The starting design was a helical minibinder of 91 residues, and it had no reliably predicted position on its target, a zinc-finger double domain protein from an unclassified Caudoviricetes virus. The target sequence may represent only one domain of that protein.

Target sequence: MKAKAEYSMSWCQDCKCWVPAKEIHCFDGFRVCTWCMEGVQHPEGSNFVYDPHHEQTQCIYCDSYDTTEQTPNWKTFKCNTCGEIFKIL

Starting binder sequence: SEMLRYVEDIGSPAVREQVRYIVYLLRRIAKLAPPSEARRIRRRFMRRFKRIVDAYKQGRISRGELRERLRQLFRAAVREYEAVEARAAAQ

Co-folded model of the target and the binder:
Amino acid sequence: MKAKAEYSMSWCQDCKCWVPAKEIHCFDGFRVCTWCMEGVQHPEGSNFVYDPHHEQTQCIYCDSYDTTEQTPNWKTFKCNTCGEIFKIL
Amino acid sequence: SEMLRYVEDIGSPAVREQVRYIVYLLRRIAKLAPPSEARRIRRRFMRRFKRIVDAYKQGRISRGELRERLRQLFRAAVREYEAVEARAAAQ
């Protein structure tokens, strides 16, 4: 049985890189990786993907950027701050 | 970070994490604000921060009160960051 692929990477709004999701700190609508929180460089050899043009989806109810895409092809998102599910048209 | 060292002897992971968020916001402000403004903002927040932590270390406030006042300081830092960001975007 193949486990459903779960994205282990999440976007940091500070360095604009996709980093392991467990290294993302969410607070007051911010999504910031561990390394940016400490003001240090990424681990040597990490090769995190730099994606400066990624537009993190903003919650339509509470304006938080702490959102996760629920369905890749339908633009449905969950806001992890307020818990609402919404769709971007 | 000077602020993280200031609370190290309290031995509270929750307090340390709260201070990490404040440190982060002050660092973002320093990247966006003009240098003289950044220095004034940092001095103001450092003064407030030390007053809160000193009150706890001297037994004048409880640990719960420490955390609440640090939360309020964090919210003030968010508002300051938003103001700085807006001014930078207008330029």
């Amino acid at each position: 049985m193949k486990a459903k692929a779960e994205y282990s990477m999440s976007w940091c709004q500070d360095c604009k890189c996709w980093v392991p999701a467990k290294e993302i700190h969410c607070f007051d609508g911010f999504r910031v990786c561990t390394w940016c929180m400490e003001g240090v460089q990424h681990p040597e050899g990490s090769n995190f993907v730099y994606d400066p043009h990624h537009e993190q989806t903003q919650c339509i109810y509470c304006d938080s950027y702490d959102t996760t895409e629920q369905t890749p092809n339908w633009k449905t998102f969950k806001c992890n701050t307020c818990g609402e599910i919404f769709k971007i048209l | 970070s000077e602020m993280l060292r200031y609370v190290e002897d309290i031995g509270s992971p929750a307090v340390r994490e709260q201070v990490r968020y404040i440190v982060y916001l002050l660092r973002r402000i320093a990247k966006l604000a003009p240098p003289s403004e950044a220095r004034r903002i940092r001095r103001r927040f450092m003064r407030r921060f030390k007053r809160i932590v000193d009150a706890y270390k001297q037994g004048r406030i409880s640990r719960g009160e420490l955390r609440e006042r640090l939360r309020q300081l964090f919210r003030a830092a968010v508002r300051e960051y938003e103001a700085v960001e807006a001014r930078a975007a207008a330029q």

All structures and binding effects described here came from computation, and none was measured. In each round, a script made one or more changes to the best design so far, called the parent, and the variant was compared with it.

## Round 1: R20Y

According to the prediction, R20Y made the binder worse at holding the target. The change replaced a flexible, positively charged arginine in the binder's second helix with a neutral aromatic residue. Neither version had a dependable placement on the target, so no particular contact could account for the decline. The starting design remained the parent.

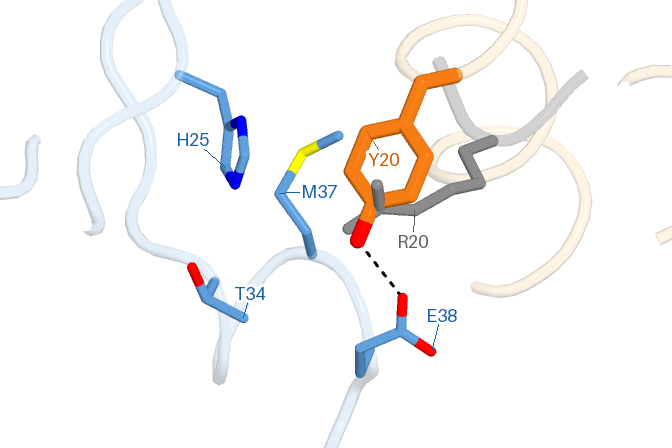
R20Y is shown near target His25, Thr34, Met37 and Glu38, with the old side chain in gray, the new one in orange and target residues in blue. Each close-up shows one of several predicted models, with close polar atoms joined by dashes; the text follows the consensus of the predictions, so the two can differ.

## Round 2: R27S

R27S was a regression from the parent in predicted binding and was dropped. Serine removed both the charge and the reach of binder Arg27, which lay about two turns further along the second helix. Serine also favors helices less than arginine does, but with the binding mode unresolved before and after, the cause remained open.

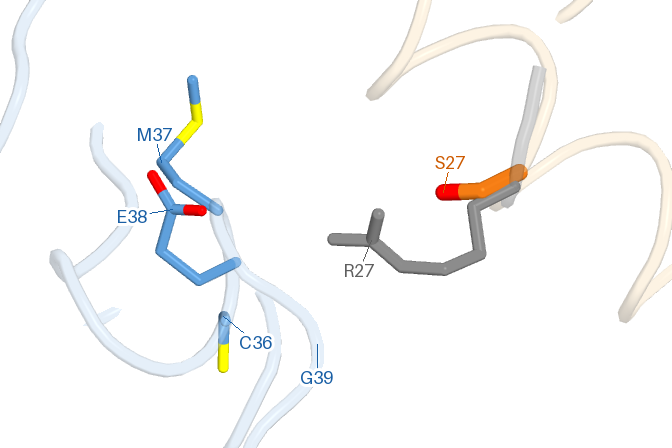
Close-up of R27S with target Cys36, Met37, Glu38 and Gly39.

## Round 3: R27E

The binder carrying R27E was also predicted to bind the target worse, and the parent was kept. Glutamate is well suited to a helix, but it reversed the charge at this position. Together with the serine result, this suggested that the length or positive charge of Arg27 was useful, although the uncertain docking identified no partner for it.

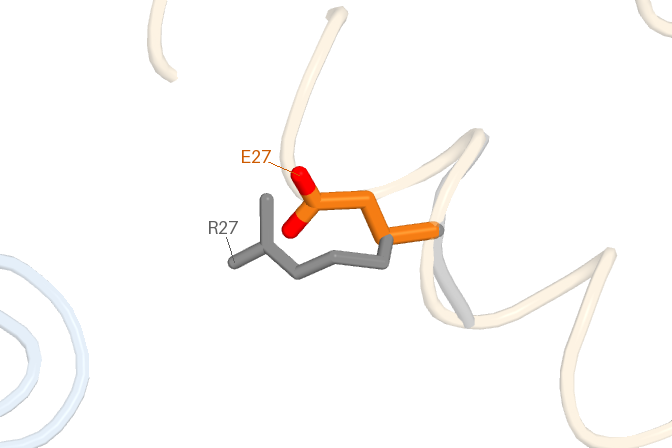
Close-up of R27E, with the old binder overlaid on the new pose and no target residue near enough to be drawn.

## Round 4: Y24L

When Y24L was made, predicted binding went down. Leucine kept a hydrophobic side chain at this position in the binder's second helix while giving up the aromatic ring and its hydroxyl. The complex remained poorly defined, so the effects of those losses could not be separated. Tyr24 was retained.

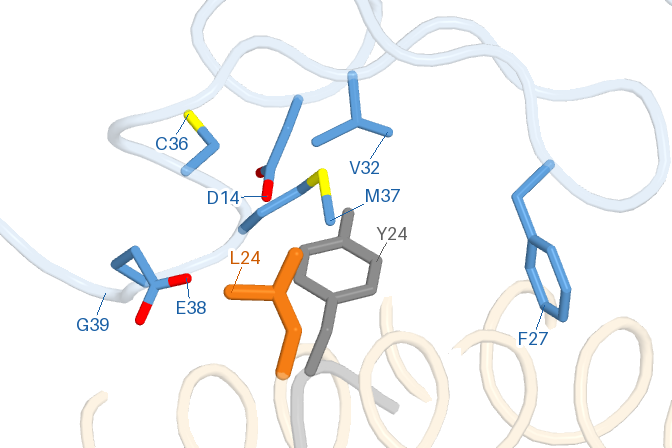
Close-up of Y24L with target Asp14, Phe27, Val32, Cys36, Met37, Glu38 and Gly39.

## Round 5: Y24F

The modelled interface after Y24F was plausibly less stable, and the change was discarded. Phenylalanine preserved the ring of binder Tyr24 and removed only its hydroxyl. Since both leucine and phenylalanine fell short, the hydroxyl may have mattered here, though there was no trustworthy pose in which to check for a hydrogen bond.

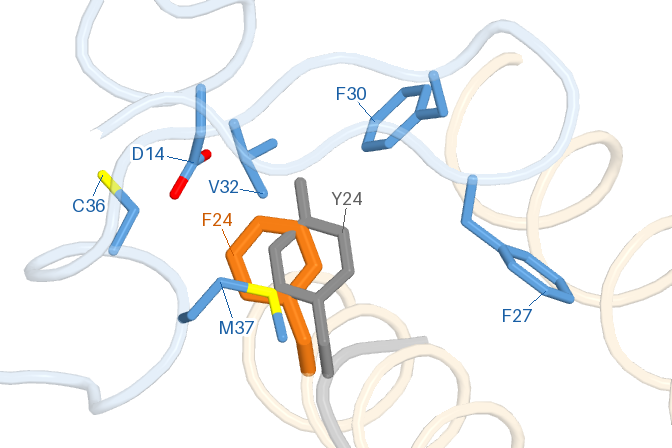
Close-up of Y24F with target Asp14, Phe27, Phe30, Val32, Cys36 and Met37.

## Round 6: Y81M

Y81M left the predicted interaction essentially undisturbed. It exchanged an aromatic residue in the binder's fourth helix for a flexible, nonpolar one. The binder still had no settled position on the target, and with no gain to carry forward, the parent stayed as it was.

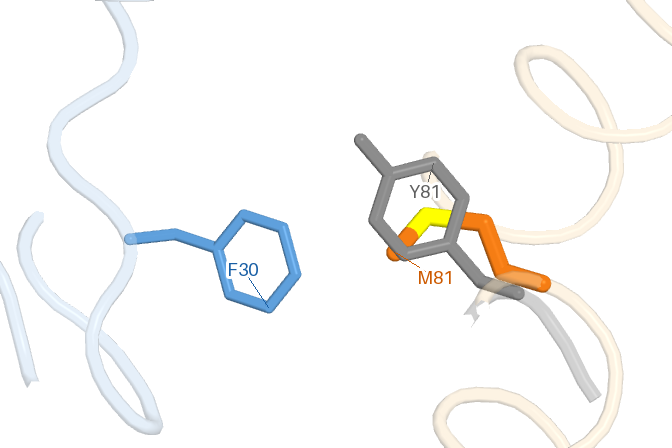
Close-up of Y81M with target Phe30.

## Round 7: Y21E/Y24I

The prediction for Y21E/Y24I was a poorer hold on the target, so the pair was dropped. Neighboring tyrosines on one face of the binder's second helix gave way to an acid and a branched aliphatic residue. Losing Tyr24 had already been unfavorable, but the decline could not be assigned to either change, and the placement remained uncertain.

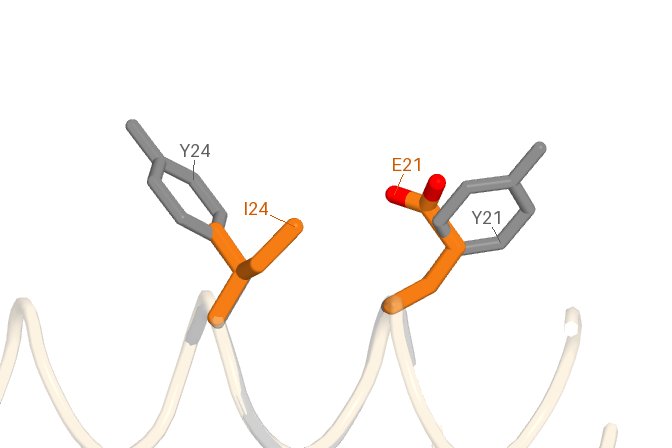
Close-up of Y21E/Y24I, with the old binder superimposed on the new pose and no target residue close enough to appear.

## Round 8: R27D/R28H

Against the parent, R27D/R28H was a step back in computed binding. Adjacent arginines in the binder's second helix became a short acid and a mostly neutral histidine, making that stretch much less positive. The result agreed with the earlier losses at Arg27, but neither change was tested alone and no reliable contacts were available. Both arginines stayed.

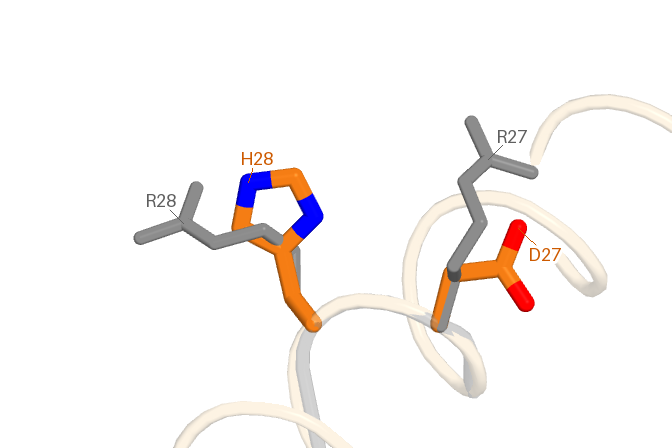
Close-up of R27D/R28H, with the old binder laid over the new pose and no target residue within drawing range.

## Round 9: Y81V

With Y81V, the binder was expected to bind about as well as the parent, and the change was not adopted. Valine is much smaller than tyrosine and branches close to the backbone, yet the swap had little effect. As with methionine at this fourth-helix position, no clear binding mode emerged.

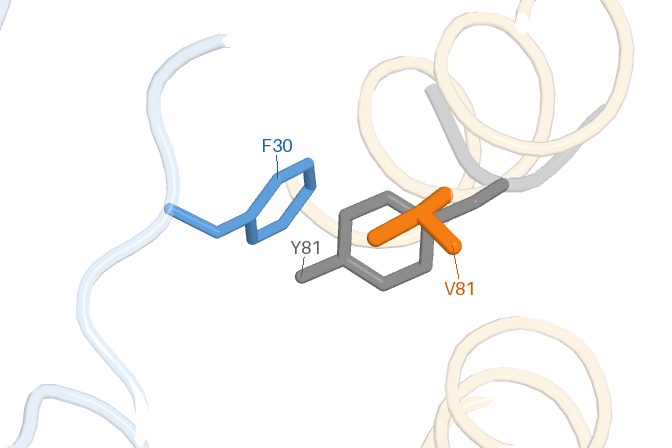
Close-up of Y81V with target Phe30.

## Round 10: Y21M/R27L

Making Y21M/R27L lowered predicted binding, and neither change was kept. Both put nonpolar, non-aromatic side chains on the binder's second helix, and docking remained ambiguous. Every variant lacking Arg27 had fared worse, so this pair said little about methionine at position 21 on its own.

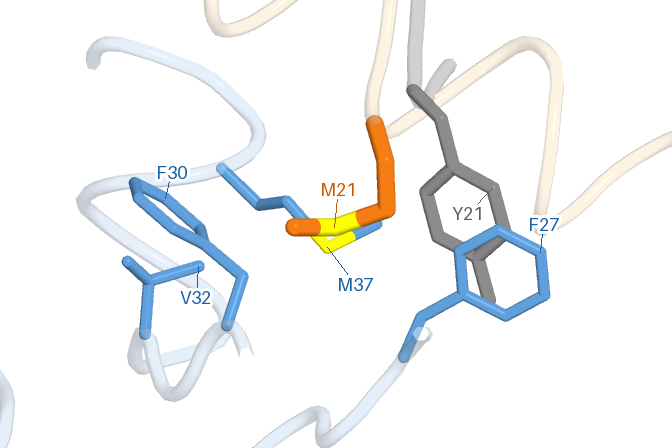
Close-up of Y21M with target Phe27, Phe30, Val32 and Met37.

## Round 11: Y81I

After Y81I, the modelled interface was plausibly about as stable as before, and the parent was retained. Isoleucine, like methionine and valine, gave no dependable pose. The similar results for these side chains suggested that the ring and hydroxyl of binder Tyr81 contributed little in this background.

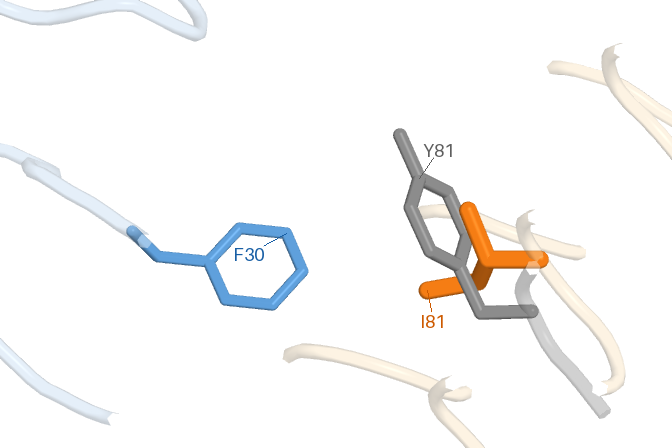
Close-up of Y81I with target Phe30.

## Round 12: R20H/Y24V

R20H/Y24V undermined the predicted interaction and was set aside. It shortened both side chains, a turn apart in the binder's second helix. Other replacements at each position had been unfavorable in this parent, so either or both could have been responsible. The unresolved complex offered no further explanation.

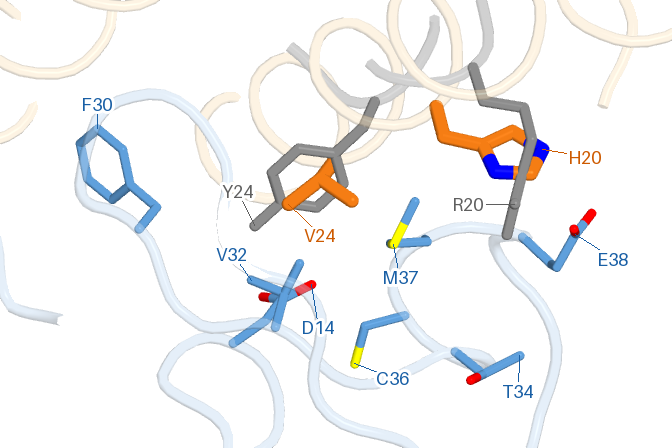
Close-up of R20H/Y24V with target Asp14, Phe30, Val32, Thr34, Cys36, Met37 and Glu38.

## Round 13: Y21F

According to the prediction, Y21F made the binder far better at holding the target, and this variant became the parent. Where the tyrosine version had lacked a defined position, binder Phe21 now nestled against target His25, Cys26, Phe27, Phe30 and Val32, all in strands, and against Met37 in a helix.

This patch was largely hydrophobic, and the only chemical difference was the loss of a hydroxyl. A likely explanation was that the ring fitted the patch, whereas the tyrosine hydroxyl would have been crowded or buried without a hydrogen-bond partner. The same swap had been unfavorable at position 24, only a turn away, which showed how much the value of a hydroxyl can depend on its surroundings.

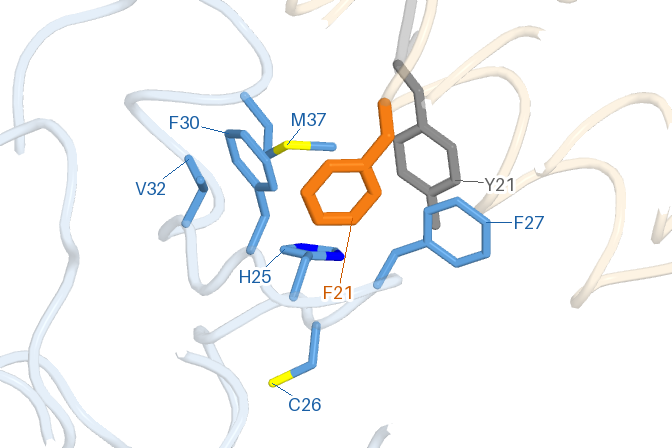
Close-up of Y21F with target His25, Cys26, Phe27, Phe30, Val32 and Met37.

## Round 14: E17P

E17P was a regression from the new parent in predicted binding and was not carried forward. Glu17, in the binder's second helix, had lain against target His25 and formed a hydrogen bond with it. Proline did neither and only grazed target Phe27. Binder Arg71 also stopped packing against target Asp28.

The lost His25 interaction was a plausible cause. Proline, which has no backbone amide hydrogen, may also have disturbed the helix and shifted how the binder sat.

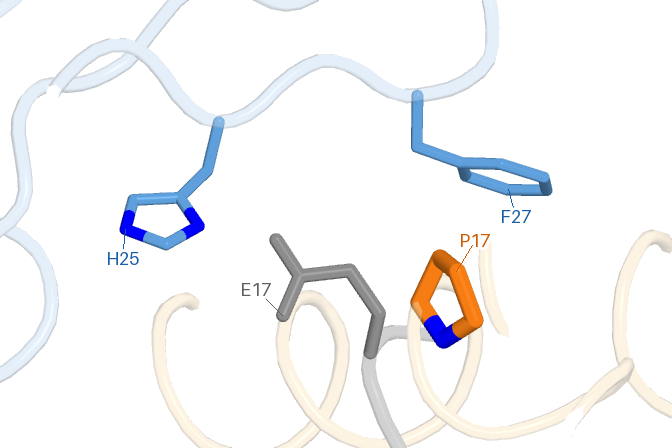
Close-up of E17P with target His25 and Phe27.

## Round 15: R20Y

Made this time in the Phe21 parent, R20Y was predicted to make the binder bind better, and it was kept. Binder Arg20 had formed a salt bridge with target Glu38. Tyrosine replaced that with a hydrogen bond to the same residue and also packed against target His25, Met37 and Glu38.

The ring probably extended the packed surface around Phe21 while its hydroxyl preserved a polar link to the acid. The identical change had been unfavorable in round 1, so its benefit appeared to depend on Phe21 first seating the helix on the target.

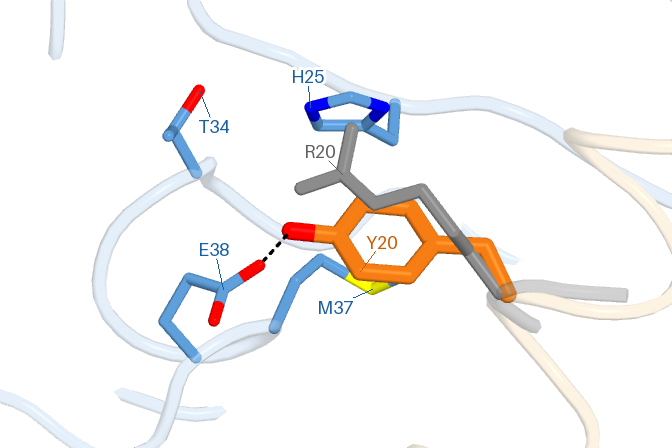
Close-up of R20Y with target His25, Thr34, Met37 and Glu38.

## Round 16: R28K/F45Y

With R28K/F45Y, predicted binding went up, and both changes entered the parent. Binder Lys28 kept the salt bridge that Arg28 had made with Asp14, in a loop of the target. Position 45, in the binder's third helix, made no consistent contact with the target as either phenylalanine or tyrosine.

The contacts therefore did not explain the gain. A better-fitting salt bridge or an effect on the binder's own fold was possible, but neither change was tested alone.

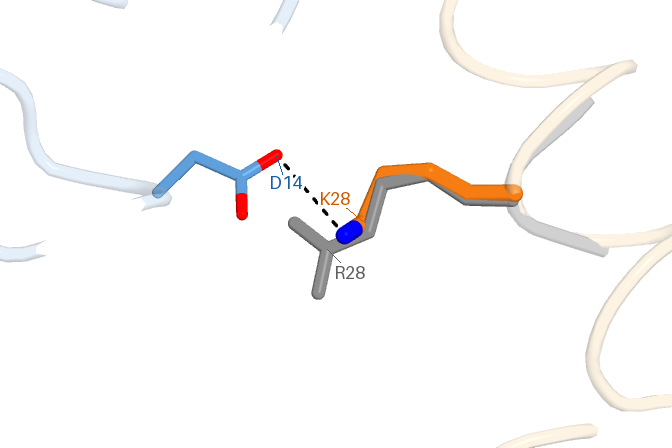
Close-up of R28K with target Asp14.

## Round 17: F74I/R75H

The modelled interface after F74I/R75H was plausibly much less stable, and the parent was retained. In the binder's fourth helix, Phe74 had rested against target Phe27, Asp28 and Phe30, whereas isoleucine reached only Phe27. Binder Arg75 had formed a salt bridge with target Asp28, while histidine packed against that residue and made a hydrogen bond instead.

The losses spread further: binder Phe21 no longer met target Val32, and binder Arg71 lost its packing against Asp28. Reduced aromatic coverage and the missing charge pair could both have loosened the interface, but their shares could not be separated.

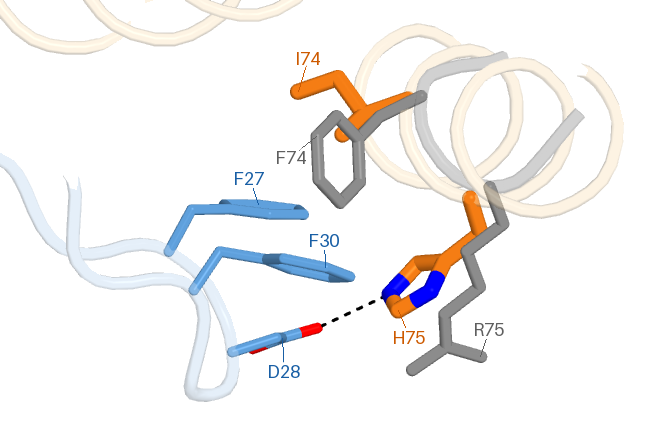
Close-up of F74I/R75H with target Phe27, Asp28 and Phe30.

## The final design and what the target favored

The best design overall was the round 16 variant, carrying R20Y/Y21F/R28K/F45Y. It was predicted to bind far better than the starting design and had a confidently modelled interface, formed by its second and fourth helices.

Final binder sequence: SEMLRYVEDIGSPAVREQVYFIVYLLRKIAKLAPPSEARRIRRRYMRRFKRIVDAYKQGRISRGELRERLRQLFRAAVREYEAVEARAAAQ

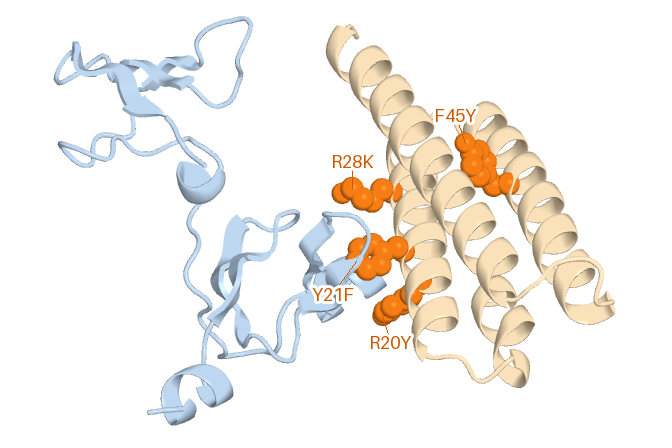
The final complex, with the target in pale blue, the binder in pale orange and the side chains that differ from the start as orange spheres.

The predictions favored a nonpolar aromatic center. Binder Phe21 covered the target patch around Phe27, Phe30, Val32 and Met37, and binder Phe74 met the same target phenylalanines from the fourth helix. Binder Gln18 and Val78 added packing against target Phe27 and Phe30, respectively, though neither was varied.

Beside this center, the predictions favored rings that also carried a polar group. Binder Tyr24 packed against target Asp14, Val32, Cys36 and Met37 and formed a hydrogen bond with Asp14, which may explain why its replacements fared poorly in the starting design. Binder Tyr20 similarly combined packing with a hydrogen bond to target Glu38, but helped only once Phe21 was present.

Around the edge, the modelled interface relied on long, charged side chains. Binder Lys28 paired with target Asp14, and binder Arg71 and Arg75 with target Asp28. Binder Arg27 lay against target Glu38 and formed a hydrogen bond with the backbone of Met37, while binder Glu17 engaged target His25. Position 81 was indifferent to the nonpolar replacements tried in the starting design, and the role of Tyr45 remained unresolved.

The predictions argued against a tyrosine hydroxyl at binder position 21, the loss of that hydroxyl at 24, proline at 17, short or acidic replacements for Arg27, and shrinking Phe74 and Arg75 together. Overall, they favored phenylalanines on the target's hydrophobic patch, tyrosines where that patch met acidic residues, and positive charges facing target Asp14 and Asp28.